The target is a eukaryotic cofilin/tropomyosin-type actin-binding protein, or possibly one domain of it, with the sequence: MDIGIKVSDEVVQLWNELKIGKKYRWVIFTFSANLKEIIVEKKGEKDASYSSFLDELPPKDVRYAIYDYDFPMEDGTVRNKIVFVIWAPDVAPARRKMIITGSKVSLKNALPGVSVELQANDDADISEENMKTRCMKDVK

The starting design is an 81-residue minibinder with the sequence: SNGLPPETKQIIIDILQEQIAELQKKLDKIVNGAAKLKLIQQKLGKKNPIIQKAIDLLMAEAMAVMGVMQEKDNIIEELRQ

Folding the sequences together gives this model.
């Protein structure tokens, strides 16, 4: 039985501030150095660009994120989805990829109300075009 | 603290970190091997019990290696307190 990785109180706090408080555009989570907790690493203000989010994702390591994404629909209305992102590039160390895969359910249980999940293994997966496409599919 | 001289703690930490680095290389090989077998099974277009058993054994070994790595990380953490 592997050691359980706990979701820190700060992760839940930042989730609520993003979801309910509408305070952040995105929040990035990582694992503590001792691998015992999921913790908040970085957060983006509401005026953060999508490219600024991409700049914060390490090319050779894993991260979780939540992203508050606004997008136009074909009818001209703007819709919103909060997206749970699993960033796991293929070149990341195997230990890190196994840990992020194995901790996903525990984290999702701490983030009630997430309906859109985005598994991203490369730049194409995390592109704004793919984010928008994924969110648009969830509306219909 | 745990009563060991600082230079002794550092020697132990260095040894464990070297062992963790070697275990990381082993883990990468195991996971890459499992990924190759998954790709072979996908290309065959059907589930193969022998290939699936080999995948399962590799993943069980990967989990065991991760457990040993975590135990060594826990010791390092204790020494640094």
């Amino acid at each position: 039985m592997d050691i359980g990785i706990k979701v820190s109180d700060e992760v839940v706090q930042l989730w609520n501030e993003l979801k309910i408080g509408k305070k952040y555009r995105w929040v990035i989570f990582t694992f503590s150095a001792n691998l015992k907790e999921i913790i908040v690493e970085k957060k983006g203000e509401k005026d953060a660009s999508y490219s600024s989010f991409l700049d914060e994702l390490p090319p050779k390591d894993v991260r979780y994120a939540i992203y508050d994404y606004d997008f136009p629909m074909e009818d001209g209305t703007v819709r919103n989805k909060i997206v749970f992102v699993i960033w796991a590039p293929d070149v990341a160390p195997a230990r890190r990829k196994m840990i992020i895969t194995g901790s996903k359910v525990s984290l999702k249980n701490a983030l009630p109300g997430v309906s859109v999940e985005l598994q991203a293994n490369d730049d194409a997966d995390i592109s704004e075009e793919n984010m928008k496409t994924r969110c648009m599919k969830d509306v219909k | 603290s745990n009563g060991l001289p600082p230079e002794t703690k550092q020697i132990i930490i260095d040894i464990l970190q070297e062992q963790i680095a070697e275990l990381q290389k082993k883990l990468d090989k195991i996971v890459n091997g499992a990924a190759k077998l998954k790709l072979i099974q996908q290309k065959l277009g059907k589930k193969n019990p022998i290939i699936q058993k080999a995948i399962d054994l590799l993943m069980a070994e990967a989990m065991a290696v991760m457990g040993v790595m975590q135990e060594k990380d826990n010791i390092i953490e204790e020494l640094r307190q």

The design initially rests two helices against the target helix bearing A94, R95 and M98. From the binder's first helix, L27, D28 and V31 gather around target A94. From the second, A62, M63 and M66 cover target M98, while M69, Q70 and D73 meet target R95, and Q70 and E77 reach target N34. All structures and binding outcomes described here come from computation, with no laboratory measurement behind them. Each step alters the working design, meaning the best one so far, and is compared with it.

The first step combines L27I and M69I. Binder L27 packs against target A94 and R95, and binder M69 against the same arginine. The variant ranks worse. It has no reliable pose from which to read new contacts. Isoleucine is still hydrophobic, but it branches close to the backbone and may fit less well at either position.

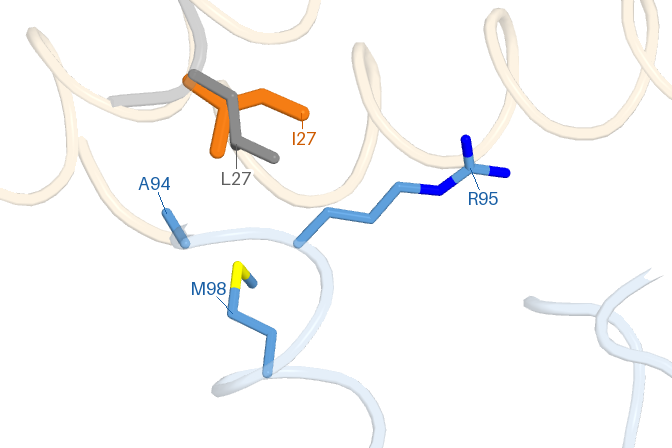
L27I overlaid on the earlier pose near target A94, R95 and M98, with the old side chain gray, the new one orange and target residues blue. In every panel, a dashed line is a polar contact in that particular model; the description keeps to bonds found in a majority of the models.

Next come I20E and Q70T. Binder I20 only grazes target R95, whereas Q70 hydrogen bonds to it and to the backbone of target N34. The calculation disfavors the pair and leaves the binder's placement uncertain. Threonine may be too short to span those partners, although I20E could also contribute.

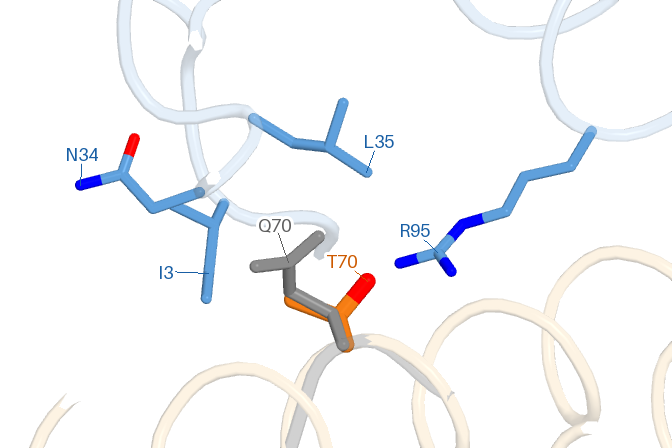
Q70T overlaid on the earlier pose, with target I3, N34, L35 and R95.

Q24K and L27D alter neighboring turns of the first helix, where Q24 brushes target P93, A94 and R95 and L27 packs on the latter two. This variant scores below the working design, with no dependable pose. Aspartate removes a hydrophobic surface and lysine brings positive charge near an arginine, so either could be costly.

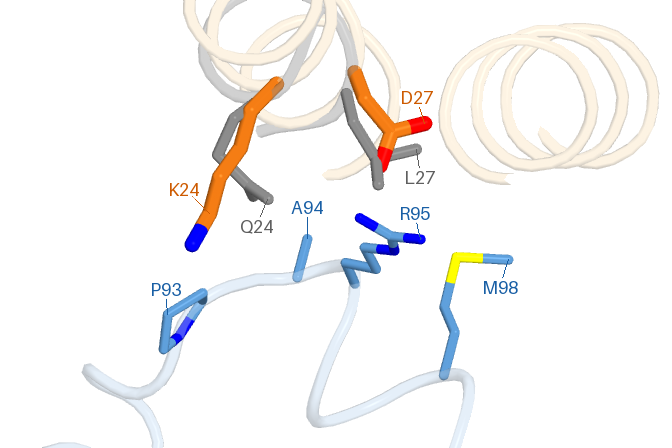
L27D and Q24K superimposed on the earlier pose beside target P93, A94, R95 and M98.

The fourth step joins I20M, at the light contact with target R95, to V31N, where valine lies against target A94. By the model, the result is less likely to bind. No clear arrangement emerges, but a polar amide is plausibly a poor partner for alanine's methyl group.

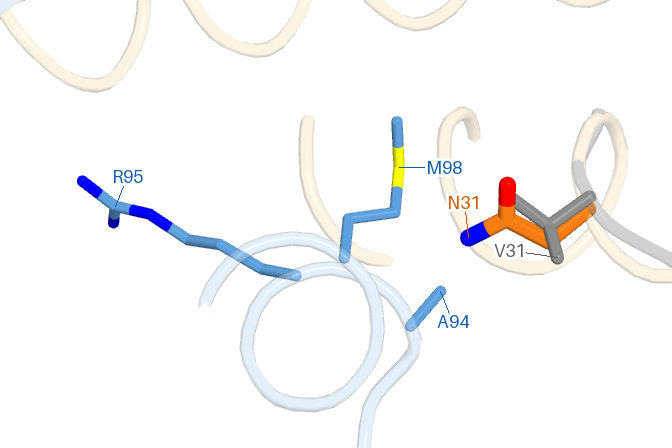
V31N placed on the earlier pose near target A94, R95 and M98.

Q70G and E77A replace two polar residues of the second helix. Both hydrogen bond to target N34; Q70 also bonds to target R95, and E77 forms a salt bridge with target K36. Binding is predicted to be weaker, and the pose is unresolved. Neither replacement can supply those side-chain bonds, and glycine may also loosen the helix.

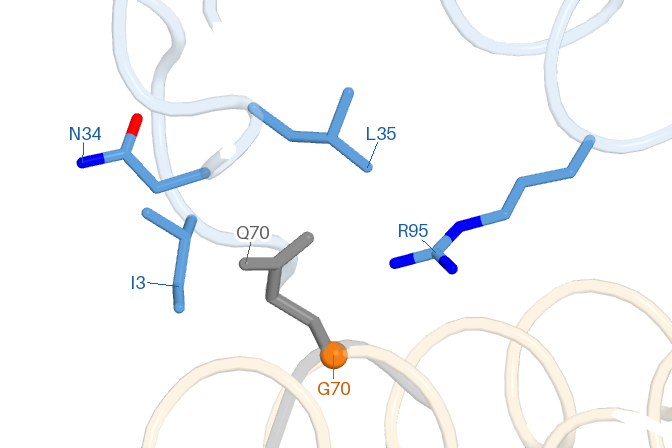
Q70G overlaid on the earlier pose, with target I3, N34, L35 and R95.

L27M tests, by itself, the leucine that lies on target A94 and R95. It ranks worse and cannot be positioned with confidence. Since methionine is also hydrophobic, leucine's particular shape seems to matter, a reading consistent with the isoleucine and aspartate variants.

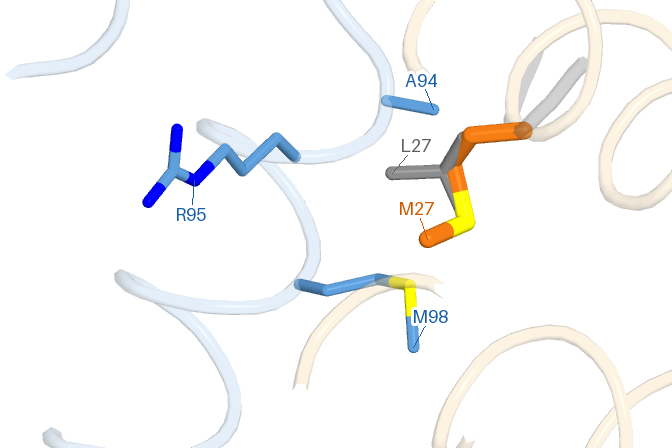
L27M superimposed on the earlier pose beside target A94, R95 and M98.

Q70M likewise isolates the glutamine that links target N34 and R95. The calculation disfavors it, yielding no trustworthy complex. Methionine has similar reach but no amide. Together with the threonine and glycine variants, this suggests that the starting pose needs both length and hydrogen bonding here.

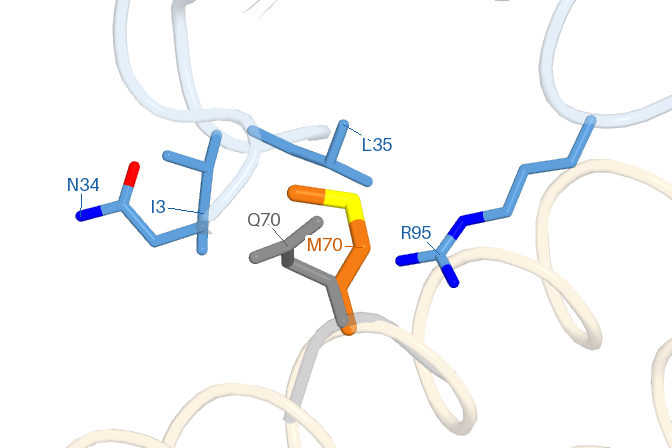
Q70M placed on the earlier pose near target I3, N34, L35 and R95.

The eighth step, M69Q with D73Y, changes two partners of target R95: the methionine packed against it and the aspartate that forms a salt bridge with it. The variant scores below the working design. Its contacts are uncertain, but losing nonpolar packing, the complementary charge, or both could account for the decline.

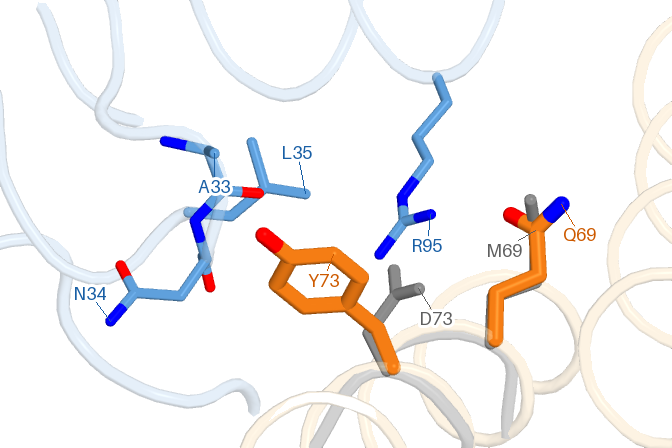
D73Y and M69Q overlaid on the earlier pose, with target A33, N34, L35 and R95.

M63V and E77N follow. Binder M63 rests on target M98, and E77 engages target N34 and K36. The model finds this combination less likely to bind and settles on no firm pose. Both side chains become shorter, and asparagine lacks the charge for a salt bridge, so either contact may suffer.

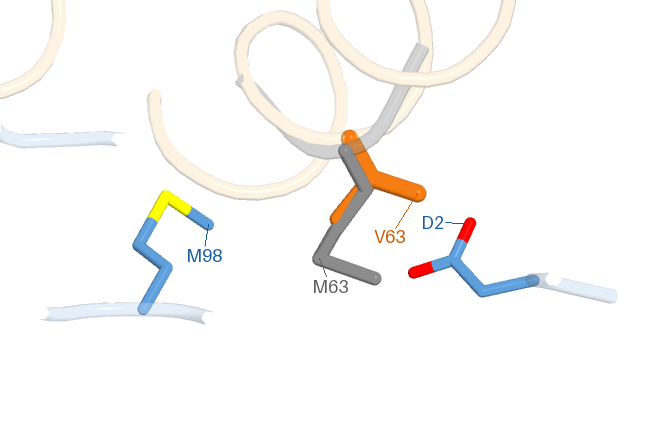
M63V superimposed on the earlier pose near target D2 and M98.

The tenth step pairs A64K, at a position without stable target contact, with Q70M, again replacing the link to target N34 and R95. The pair ranks worse, and its placement is unreliable. The added lysine evidently does not offset the cost already seen for Q70M alone.

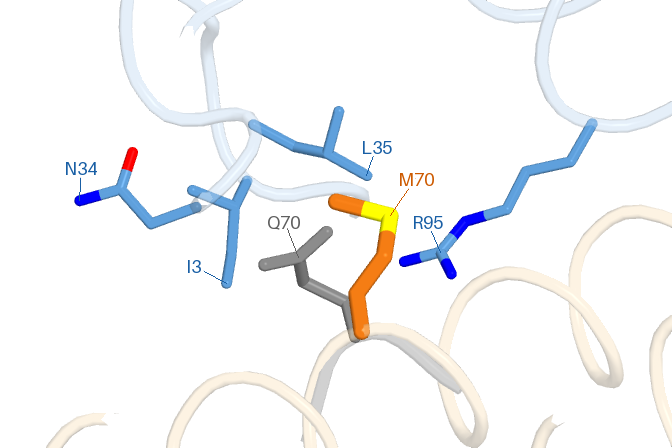
Q70M placed on the earlier pose, with target I3, N34, L35 and R95.

Q24R and N74G act on peripheral residues: Q24 skims target P93, A94 and R95, and N74 skims target K36. The variant is predicted to bind more weakly, without a well-defined pose. Such faint contacts explain little, though charge repulsion from target R95 or a helix loosened by glycine are possible causes.

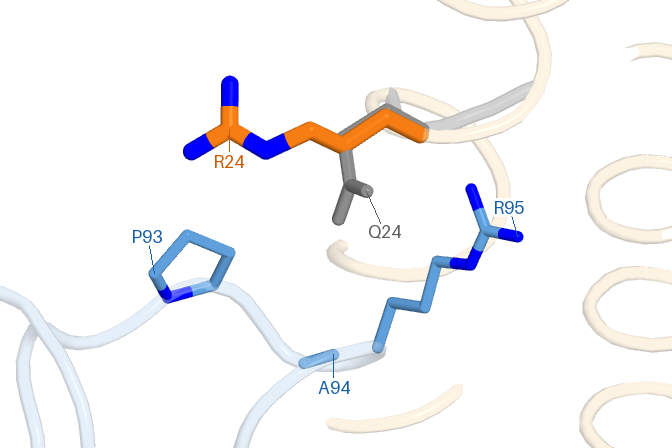
Q24R overlaid on the earlier pose beside target P93, A94 and R95.

M59K and M69L replace a methionine at the edge of target M98 and another packed on target R95. This pair is disfavored by the calculation, which offers no secure pose. Lysine may be unwelcome beside a nonpolar patch. Position 69 has changed only alongside other positions, so its own role remains unclear.

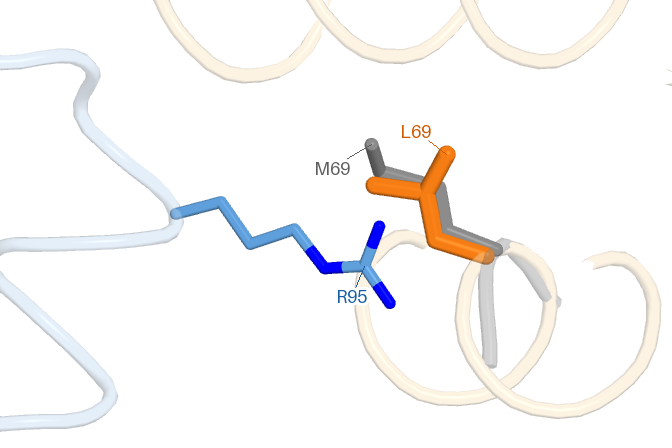
M69L superimposed on the earlier pose next to target R95.

The thirteenth step introduces L16F and A35L in the first helix, where neither original residue has a steady target contact. The variant ranks far better and becomes the working design. The pose shifts: binder L35 packs on target K97 and makes a backbone hydrogen bond to target N121, while F16 still has no steady contact. Target K97 also gains packing from binder V31 and a hydrogen bond from binder N32, although binder K38 now sits near the like charge of target K104. Binder L27 and M69 lose their packing on target R95, and D28 loses its bond to the backbone of target A94. Leucine plausibly anchors the new pose against the hydrocarbon stem of the target lysine, but an indirect contribution from F16 cannot be excluded.

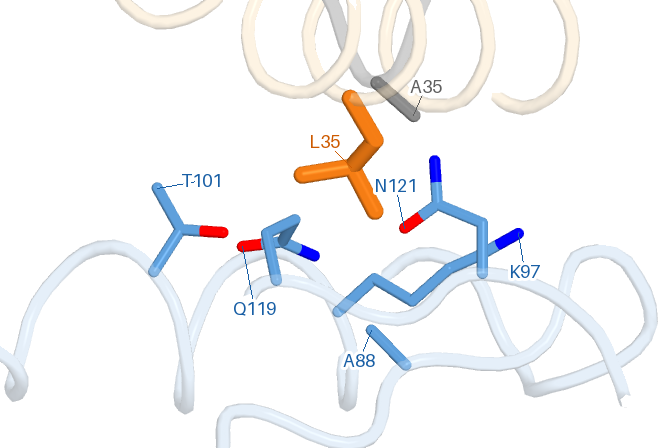
A35L, with the old binder laid onto the new pose, among target A88, K97, T101, Q119 and N121.

In this background, D28E and N32T change an aspartate lightly touching target A94 and the asparagine hydrogen bonded to target K97. The variant scores far below the working design and has no convincing pose. Threonine may be unable to maintain the bond to the lysine, though the longer acid at position 28 could share the blame.

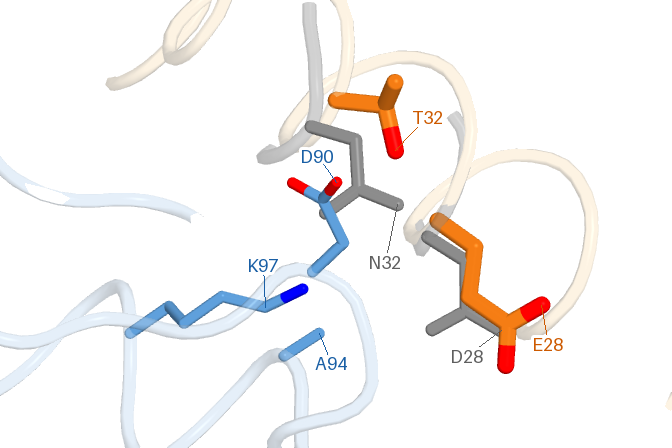
D28E and N32T overlaid on the earlier pose, with target D90, A94 and K97.

Q24Y and D73E come next. In the shifted pose, Q24 only brushes target A94, and D73 has no lasting contact. The calculation favors the pair, and both changes are carried forward. Binder Y24 packs on target A94 and hydrogen bonds to its backbone, while E73 forms a salt bridge with target R95, probably thanks to glutamate's extra reach. Binder L27 regains target R95, and D28 packs on target A94 and pairs with target K97, although V31 leaves that alanine. The gain cannot be assigned to either change alone.

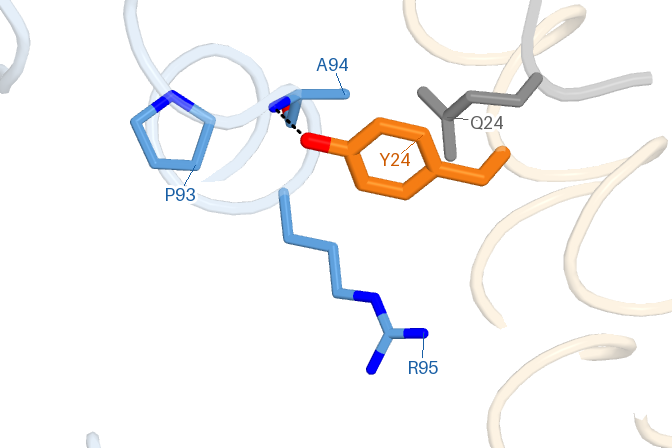
Q24Y shown with target P93, A94 and R95.

M66N replaces a methionine that packs on target R95 and M98. The variant is predicted to bind more tightly and becomes the working design. Binder N66 keeps the packing on target M98 and now hydrogen bonds to target R95. An amide appears well suited to this boundary between a nonpolar side chain and a charged one, and here the improvement belongs to a single change.

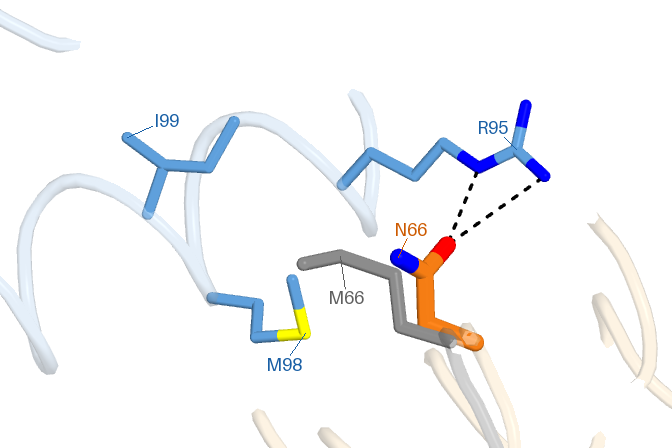
M66N shown with target R95, M98 and I99.

The seventeenth step combines L35V and Q42D. By now, binder L35 packs on target A88 and K97 and bonds through its backbone to target N121. Binder Q42 packs on target L118, Q119 and R134, with hydrogen bonds to the backbone of Q119 and from its own backbone to R134. The pair ranks worse. V35 makes only glancing contacts, and D42 retains packing on target L118 and Q119 but loses the hydrogen bonds and target R134. Binder L27 also slips off target R95. A new salt bridge between binder K43 and target D125 does not compensate, suggesting that one or both shortened side chains lack the necessary reach.

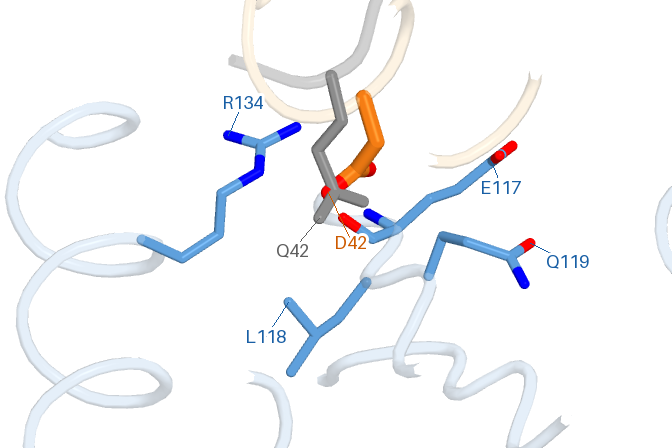
Q42D shown with target E117, L118, Q119 and R134.

Y24N replaces the tyrosine that packs on target A94 and bonds to its backbone. The variant scores about level with the working design, which keeps its tyrosine. Binder N24 merely grazes the alanine, so the ring's contacts seem dispensable in this background. This hints that D73E mattered more in the earlier pair, without establishing it.

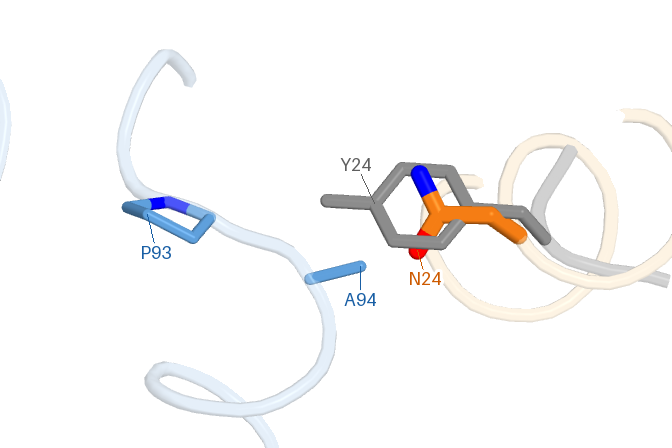
Y24N shown with target P93 and A94.

The best design overall carries L16F, Q24Y, A35L, M66N and D73E. It ranks far better than the start, and its predicted interface is confident. Its sequence is: SNGLPPETKQIIIDIFQEQIAELYKKLDKIVNGALKLKLIQQKLGKKNPIIQKAIDLLMAEAMAVNGVMQEKENIIEELRQ

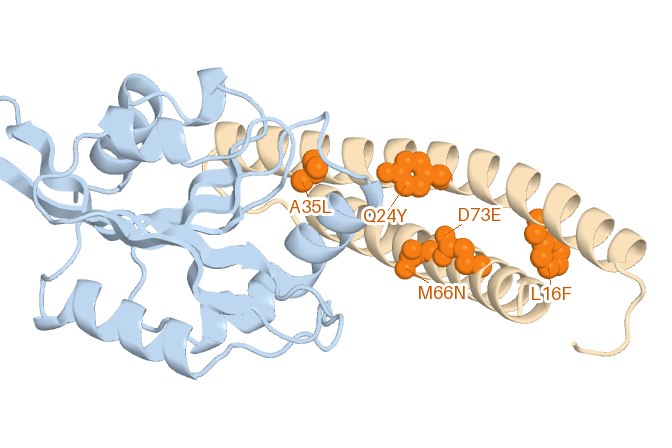
The whole final complex, with the target pale blue, the binder pale orange and side chains that differ from the start as orange spheres.

For this target, the predictions favor a binder that covers the helix from A94 to T101 and extends onto the strand at L118 and Q119. On the binder's first helix, they favor leucine at 27 against target A94 and R95, valine at 31 against target K97 and M98, and leucine at 35 against target A88 and K97. Binder D28 and N32 supply the charge and hydrogen bonding that complement target K97, while L39 and the long, polar Q42 extend the interface toward target Q119. On the second helix, M59 and A62 cover target M98, M63 meets target M1 and I3, and an amide at 66 and a long acid at 73 engage target R95. Position 24 accepts either tyrosine or asparagine. Binder Q70 matters in the starting pose but is not among the final contacts.

The predictions argue against replacing binder L27, even with another hydrophobic residue, as tested in the starting pose. They also disfavor changing D28 and N32 together, or shortening L35 and Q42 together. Positive charge at position 24 and a polar residue at 31 merit caution, although each was tested only alongside another change.